Client: What is the target, and where is the binder meant to sit?

Consultant: It is the sulfur carrier subunit of molybdopterin synthase from Bacillaceae. The site spans strands and loops near its C-terminal tail. The structures and binding effects we discuss are all inferred by computation, not observed.

Client: The target sequence is: MVKILFFAGLAEKTGKREMQIDEGTNWQVGQLRDWLQEQYPQAKSELSHSMIAVNEEYATKDEWINDQDVVAFIPPVSGG

The starting nanobody is: EVQLVESGGGLVQPGGSLRLSCAASGRTDGTYHVGWYRQAPGKGRELVAGILARSGSPGYADSVKGRFTISRDNAKNTLYLQMNSLRPEDTAVYYCAFLIRDPDDPDGAYDFYWGQGTLVTVSS

The two are predicted to dock like this:
């Protein structure tokens, strides 16, 4: 399982502050972001512009996600 | 409860440098992310640079990589942004932000706490 954290406007647009998914293990960070954009089209822009952290280290789109990883999306602040 | 005060903004010529400071007071334990954000006239607020509190790992927006350096002095509870090689497109109000959850409520929400902002103008 992979745990996903949504902050600020992402939490508002997805209706969740966190979720756990069976998907995402053995994906790259960019694949997880793309999959989330399909699940939450209303949050597509925020997901595209978020900084992404894996286990509390900033990650690039090419980094790999392992089982039980925690992936955080830290969006640009909007609407504030 | 948490208060953030930015300083160090000003008018600078292209190619110049500025150092921004953000002094934090109040209860900041439970912080996940600290960062500098900016808002240019007529645009939304964007993340410029951040530090993940647990690891100390810094991250930068592509537009500032190699020019800006974020740092934190935990003993003084102060966040810094060293801005070098400034360009006119860096003109904005710069805000510091702490993303904090009450450490006594591990199921609680993380909320952003903001300063009032400091204006940086890059113009000849």
């Amino acid at each position: 399982m992979v745990k996903i954290l949504f902050f600020a406007g992402l939490a508002e647009k997805t209706g969740k502050r966190e979720m756990q998914i069976d998907e995402g293990t053995n994906w790259q960070v960019g694949q997880l972001r793309d999959w989330l954009q399909e699940q939450y089209p209303q949050a597509k822009s925020e997901l595209s512009h978020s900084m992404i952290a894996v286990n509390e280290e900033y990650a690039t789109k090419d980094e790999w996600i392992n089982d039980q990883d925690v992936v955080a999306f830290i969006p640009p602040v909007s609407g504030g | 409860e948490v208060q953030l005060v930015e300083s160090g903004g000003g008018l600078v010529q292209p190619g110049g440098s500025l150092r921004l400071s953000c002094a934090a007071s109040g209860r900041t334990d439970g912080t996940y992310h600290v960062g500098w954000y900016r808002q240019a006239p007529g645009k939304g607020r964007e993340l410029v640079a951040g530090i993940l509190a647990r690891s100390g790992s810094p991250g930068y927006a592509d537009s500032v990589k190699g020019r800006f350096t974020i740092s934190r002095d935990n003993a003084k509870n102060t966040l810094y942004l060293q801005m070098n090689s400034l360009r006119p497109e860096d003109t904005a109000v710069y805000y510091c932000a702490f993303l904090i959850r009450d450490p006594d409520d591990p199921d609680g929400a993380y909320d952003f706490y903001w300063g009032q902002g400091t204006l940086v103008t890059v113009s000849s």

Numbering runs sequentially along each chain, with no antibody scheme. How do they meet?

Consultant: In the starting model, the binder's Y32, L99 and Y110 rest against target F7. Its CDR2 loop covers target E56 to Y58, while its F112, R45 and W114 meet target V77.

Client: The first trial is H33M, in CDR1. The histidine hydrogen-bonds to target Y58 and leans on target I74. Would this variant bind less well than the start?

Consultant: No, it is predicted to bind far better, and becomes the best design so far. Methionine gives up the hydrogen bond but keeps the I74 contact. Binder Y37 and R45 gain hydrogen bonds to the backbone of target P75 and V77, respectively. A flexible, nonpolar side chain may suit I74 and let the framework settle against the tail.

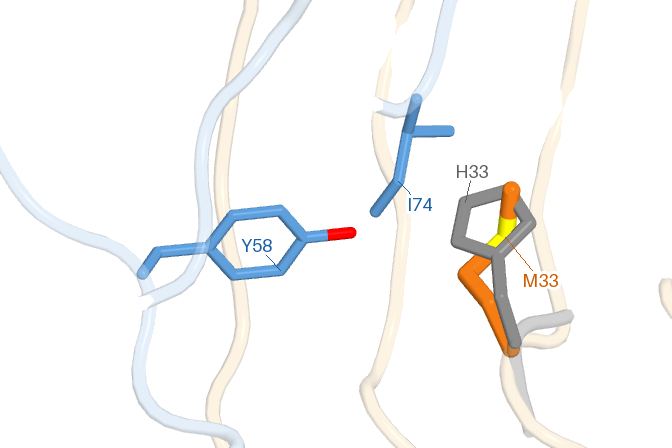
H33M beside target Y58 and I74, with the old side chain gray, the new one orange and target residues blue. Each close-up shows one of several predicted models, with close polar atoms joined by dashes; the discussion ignores those that don't recur across predictions.

Client: Binder L52 lies against target E56, E57 and Y58, and binder D107 makes a backbone hydrogen bond with target R17. What's the verdict on L52E/D107E?

Consultant: Unfavourable, with much weaker predicted binding. No reliable binding position emerges. A negative charge beside two target glutamates is a plausible cause, though this trial cannot separate the replacements.

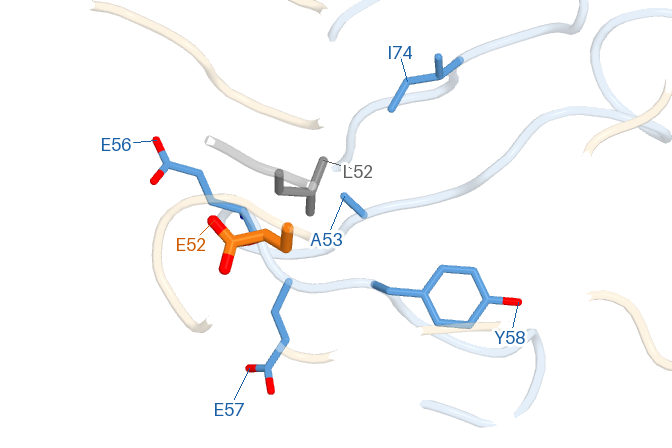
L52E with target A53, E56, E57, Y58 and I74.

Client: Binder S57, in CDR2, touches target E57 and hydrogen-bonds to it and to the backbone of target Y58. Does S57V make a better binder?

Consultant: No, a much worse one by prediction, and its placement becomes uncertain. Valine is branched and has no hydroxyl, so it probably cannot satisfy those polar partners.

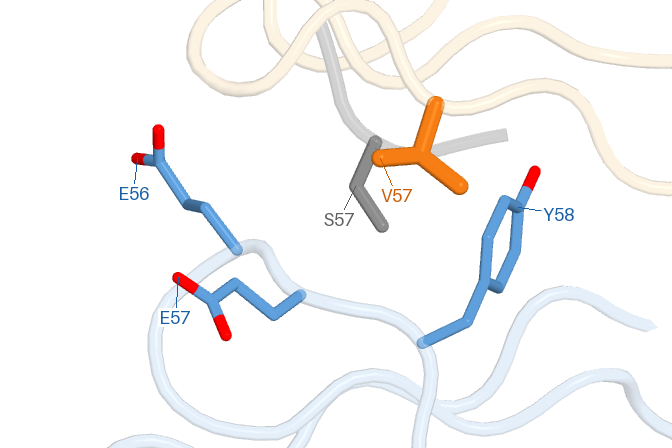
S57V with target E56, E57 and Y58.

Client: Binder G50 only grazes target Y58, while binder L52 covers target E56 to Y58. True or false: G50V/L52Y would outperform the best design so far.

Consultant: False, it is expected to underperform badly. The model finds no dependable arrangement. Both replacements add bulk near target Y58, so crowding is possible, but either could be responsible.

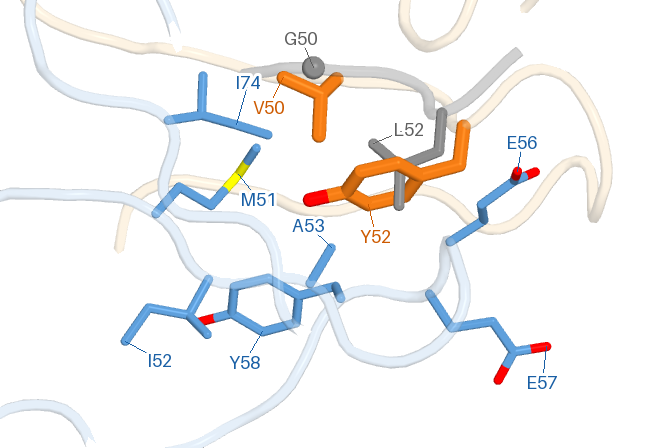
G50V/L52Y with target M51, E56, E57 and Y58.

Client: Binder I51, also in CDR2, has only a glancing contact with target Y58. What happens to binding with I51F?

Consultant: It likely goes down in the prediction. Phenylalanine makes the same marginal contact, so the interface offers no explanation. The larger ring might disturb the nanobody's own packing.

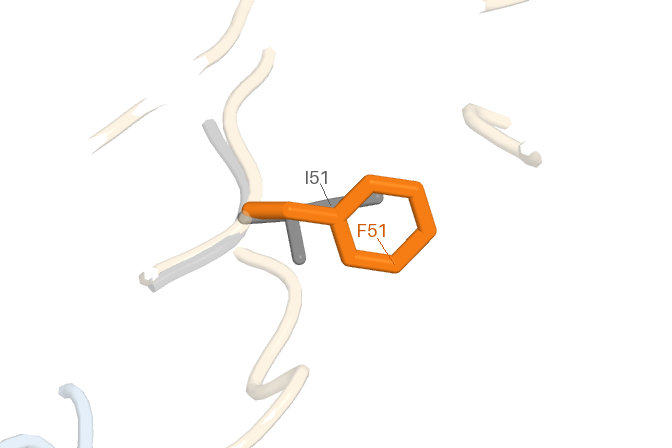
I51F, with no target residue near enough to be drawn.

Client: Binder Y32, in CDR1, rests against target F7, E56 and A72. Would Y32R bind less well than the best design so far?

Consultant: Yes, far less well according to the prediction, with no trustworthy docked structure. Arginine could in principle pair with E56, but it probably makes a poor substitute for an aromatic ring against nonpolar F7 and A72.

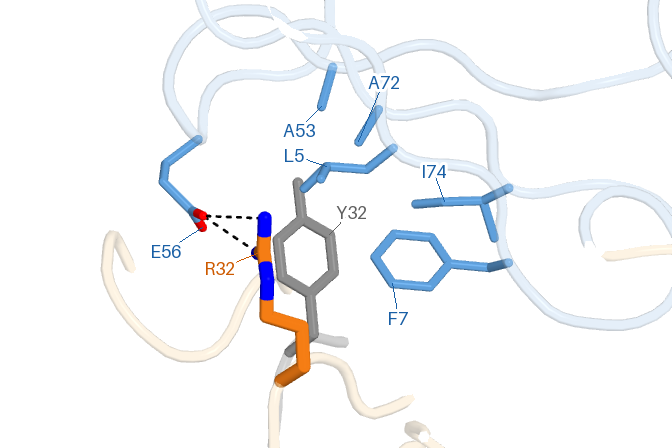
Y32R with target F7, E56, A72 and I74.

Client: Binder G59 just brushes target M51 and Y58. What's the verdict on G59F?

Consultant: Unfavourable, with a large predicted loss. The ring presses against both residues, and binder L52 and L99 gain contacts with target A53 and I74, respectively. However, binder Y37 and R45 lose their hydrogen bonds to the tail, and Y37 leaves target P76. The bulk seems to shift the binder, trading those anchors for less useful contacts.

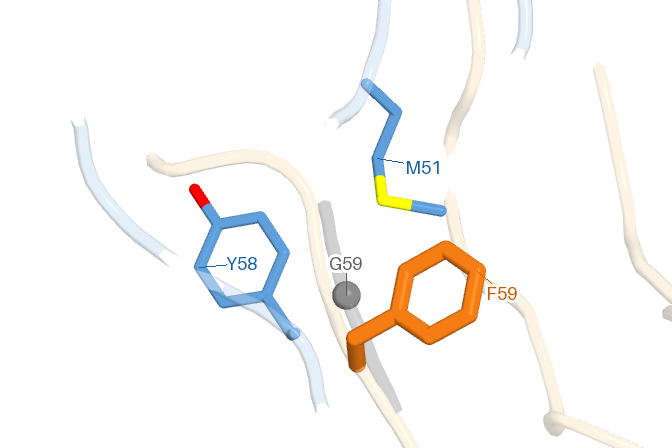
G59F with target M51 and Y58.

Client: Binder S55 hydrogen-bonds to the backbone of target E56. Does S55F make a better binder?

Consultant: No, it is computed to be much worse. Phenylalanine lies against target E56 and E57 without that bond, and binder R45 gains contact with target V77. Covering acidic residues with a nonpolar ring probably cannot repay the lost hydrogen bond.

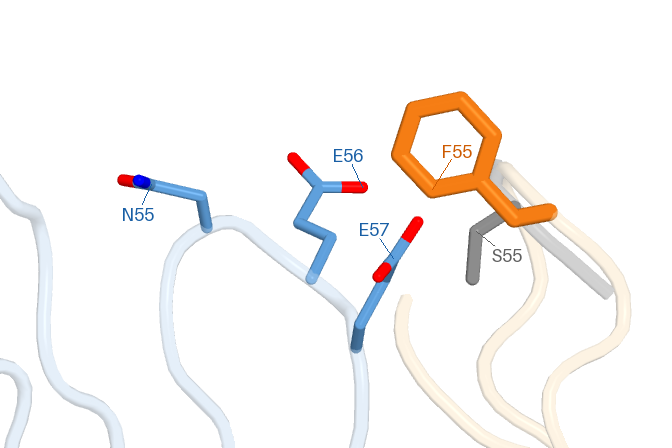
S55F with target N55, E56 and E57.

Client: Back to binder G50 and its faint contact with target Y58. True or false: G50F would outperform the best design so far.

Consultant: False, it is predicted to fall far short. The ring meets target M51 and Y58, and binder R45 rests against target V77. But the Y37 and R45 hydrogen bonds to the tail disappear, along with Y37's contact with target P76. As with G59F, there appears to be little room for a side chain.

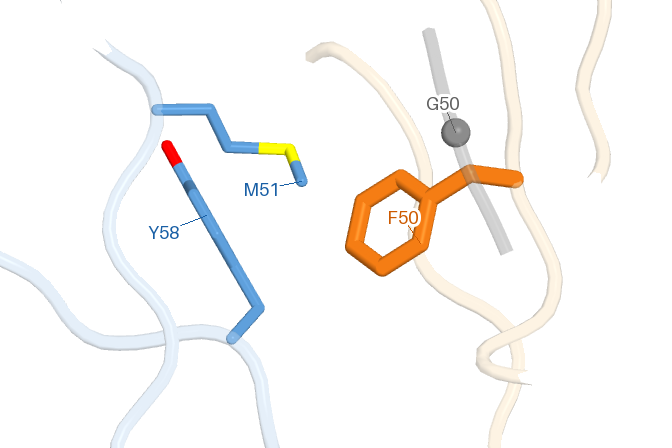
G50F with target M51 and Y58.

Client: In CDR2, binder A53 has no consistent target contact, and binder P58 hardly reaches target Y58. What happens to binding with A53V/P58T?

Consultant: The prediction is that it goes up, making this the best design so far, with H33M retained. Valine still makes no lasting contact and threonine only skims Y58, so contacts don't explain the gain. Loop shape might matter, but neither replacement can be credited alone.

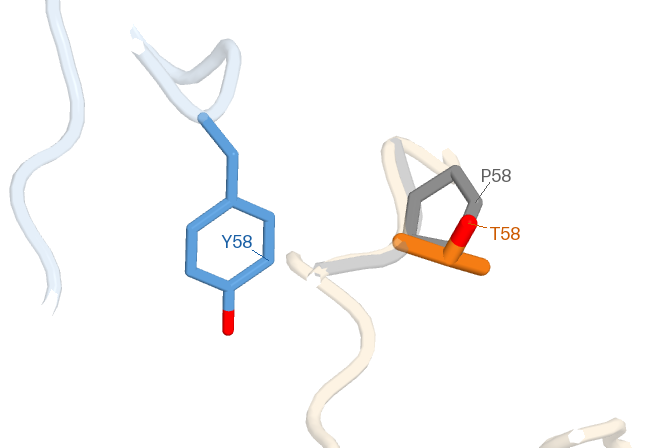
P58T with target Y58.

Client: Now Y32F, where the binder's tyrosine meets target F7, E56 and A72. Would it bind less well than the best design so far?

Consultant: Yes, less well in the model. The ring keeps F7 and A72 but exchanges E56 for target I74, and binder Y110 loses its backbone hydrogen bond to target A8. Taken with Y32R, this suggests the position needs both the ring and its polar tip.

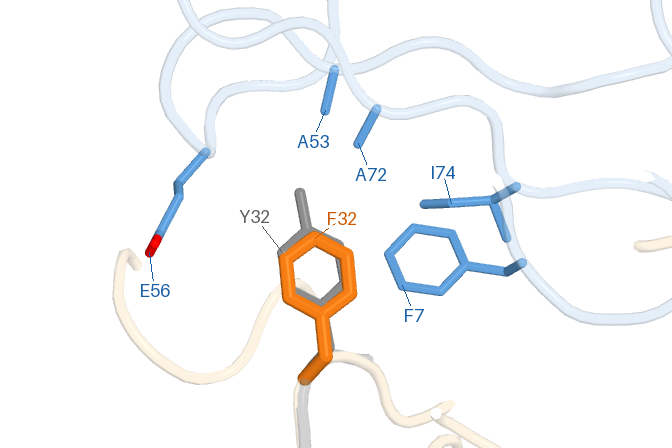
Y32F with target F7, E56, A72 and I74.

Client: Binder Y110, in CDR3, leans on target F7 and bonds backbone to backbone with target A8. What's the verdict on Y110F?

Consultant: Unfavourable, with weaker computed binding. Both interactions survive, so the contacts leave the loss unexplained. The hydroxyl may help in some way they don't capture.

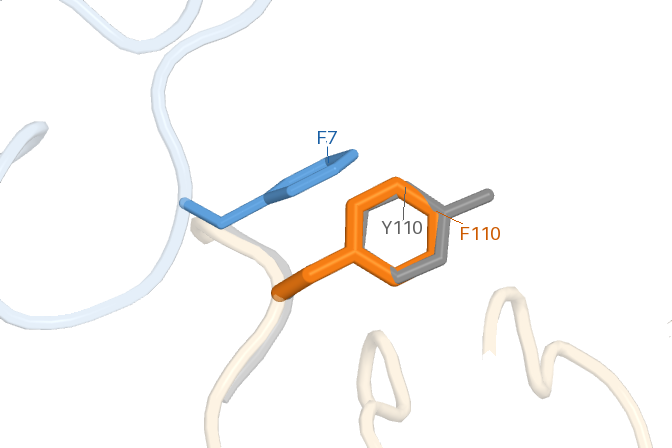
Y110F with target F7.

Client: Binder S57 hydrogen-bonds to target E57 and the Y58 backbone, and binder G108, in CDR3, scarcely meets target R17. Does S57N/G108D make a better binder?

Consultant: No, the prediction is a far worse one. Asparagine keeps the backbone bond and still touches E57, but no longer hydrogen-bonds to it. Aspartate forms no salt bridge with R17, and binder Y37 loses contact with target P76. The missing bond may contribute, but the two effects are entangled.

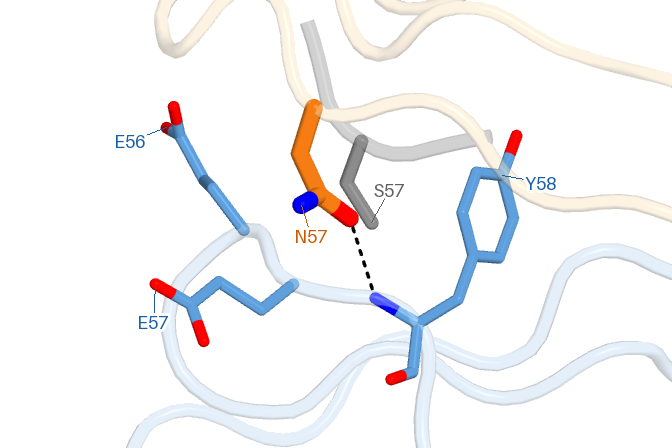
S57N with target E56, E57 and Y58.

Client: Binder I100, in CDR3, makes no persistent contact with the target. True or false: I100Q would outperform the best design so far.

Consultant: True, it is predicted to, and it joins H33M/A53V/P58T in the new best design so far. Glutamine makes no steady contact either, so any benefit is presumably indirect. Perhaps a polar side chain suits the loop better.

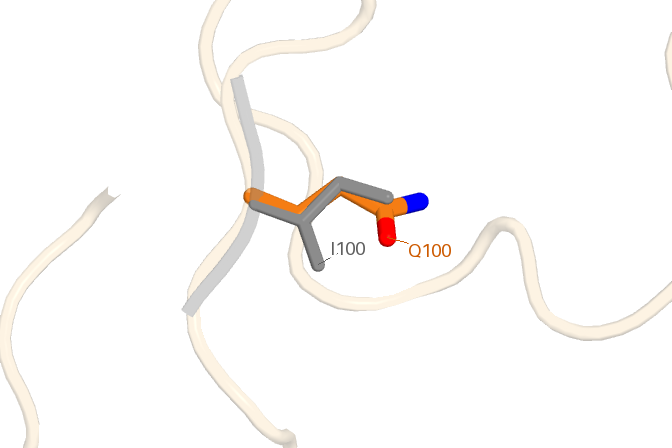
I100Q, with no target residue near enough to be drawn.

Client: What happens to binding with S57N alone, where the binder's serine bonds to target E57 and the Y58 backbone?

Consultant: It is expected to go down. Again asparagine touches E57 and keeps the backbone bond, but loses the bond to E57. With S57V, this suggests a need for serine's small hydroxyl side chain. The earlier pair fell further, so G108D may have added harm, though the background differed.

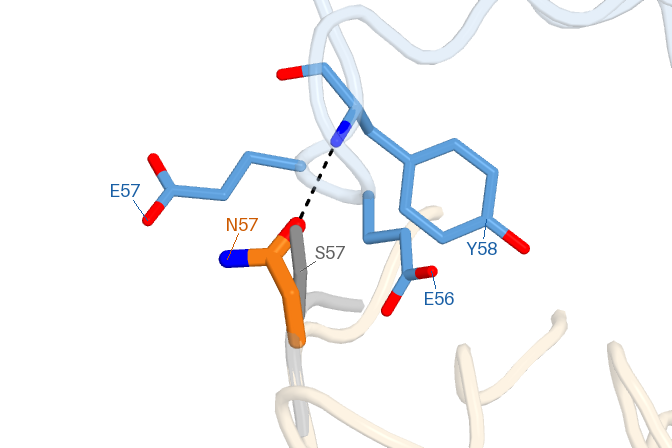
S57N with target E56, E57 and Y58.

Client: Binder F112, in CDR3, nestles against target A8, P75 and V77. Would F112Y bind less well than the best design so far?

Consultant: Yes, far less well by prediction. Tyrosine keeps A8 and V77 and hydrogen-bonds to the P75 backbone, but binder Y37 and R45 lose their bonds to the tail. Binder Y32 also leaves target E56, and binder R101 approaches the similarly positive target R17. The hydroxyl may compete with Y37 for P75 and unsettle the interface.

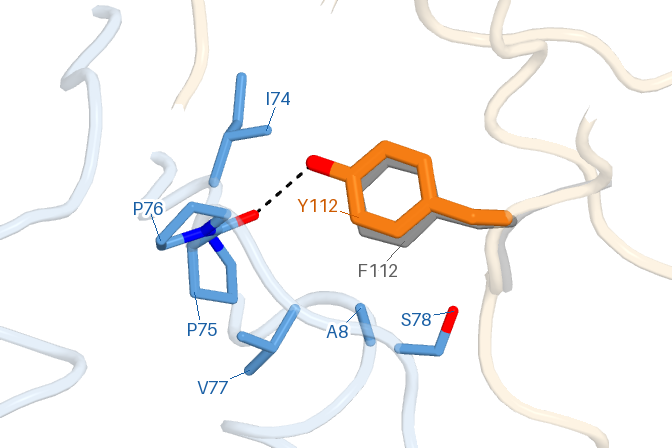
F112Y with target A8, P75, P76 and V77.

Client: What's the verdict on L52E alone, given that the binder's leucine lies across target E56, E57 and Y58?

Consultant: Unfavourable, with much weaker modelled binding. Glutamate touches E56 and Y58 and hydrogen-bonds to Y58, but loses E57. Binder S57 loses its bond to target E57, and binder Y32 its contact with target E56. Binder D111 moves away from the like-charged target E12, evidently without compensating. This acidic patch probably repels the added charge.

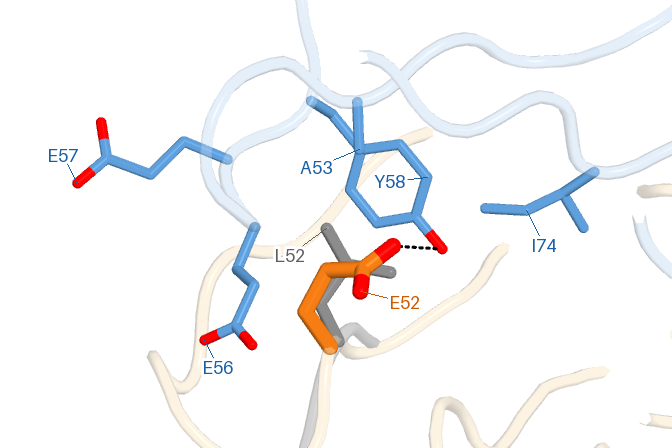
L52E with target A53, E56, E57, Y58 and I74.

Client: Binder L52 contacts that same stretch, and binder R54 lies against target E56, forming a salt bridge. Does L52H/R54D make a better binder?

Consultant: No, a far worse one is predicted, with no convincing placement. Aspartate would turn attraction to E56 into repulsion, and histidine may fit less well than leucine. Their separate effects are unknown.

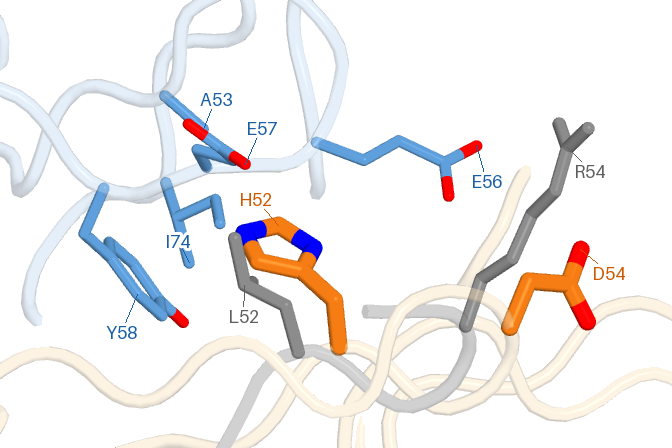
L52H/R54D with target E56, E57 and Y58.

Client: Which design comes out best overall?

Consultant: H33M/A53V/P58T/I100Q, predicted to bind far better than the start, with a confidently modelled interface. Its sequence is: EVQLVESGGGLVQPGGSLRLSCAASGRTDGTYMVGWYRQAPGKGRELVAGILVRSGSTGYADSVKGRFTISRDNAKNTLYLQMNSLRPEDTAVYYCAFLQRDPDDPDGAYDFYWGQGTLVTVSS

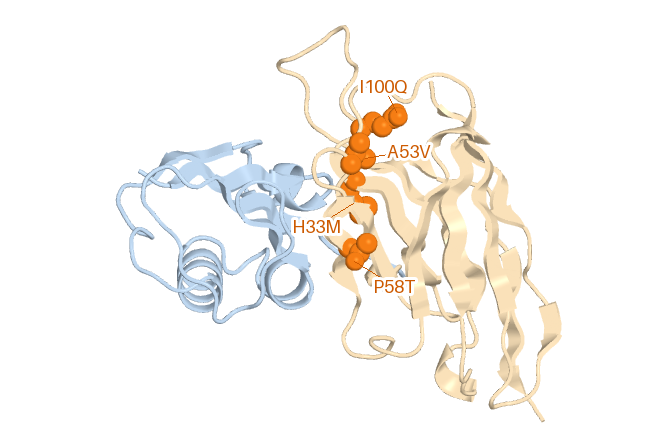
The final complex, with the target pale blue, the binder pale orange and side chains differing from the start as orange spheres.

Client: So what does this target want from a binder?

Consultant: Around target F7 and A8, the predictions favor tyrosines at binder positions 32 and 110, supported by L99. Along the tail, target P75 to V77, they favor phenylalanine at binder 112 and intact hydrogen bonds from binder Y37 and R45, with W114 alongside. Binder position 33 does better with methionine than histidine.

Against target E56 to Y58, they favor nonpolar leucine at binder 52, small hydrogen-bonding serines at 55 and 57, and probably a positive arginine at 54. Binder V53/T58, as a pair, and Q100 appear to help indirectly.

They disfavor negative charge facing the target's glutamates, bulk at binder 50, 51 and 59, removing the hydroxyl at 32 or 110, and adding one at 112. In these models, a new contact is a poor bargain when it costs the hydrogen bonds already holding the binder in place.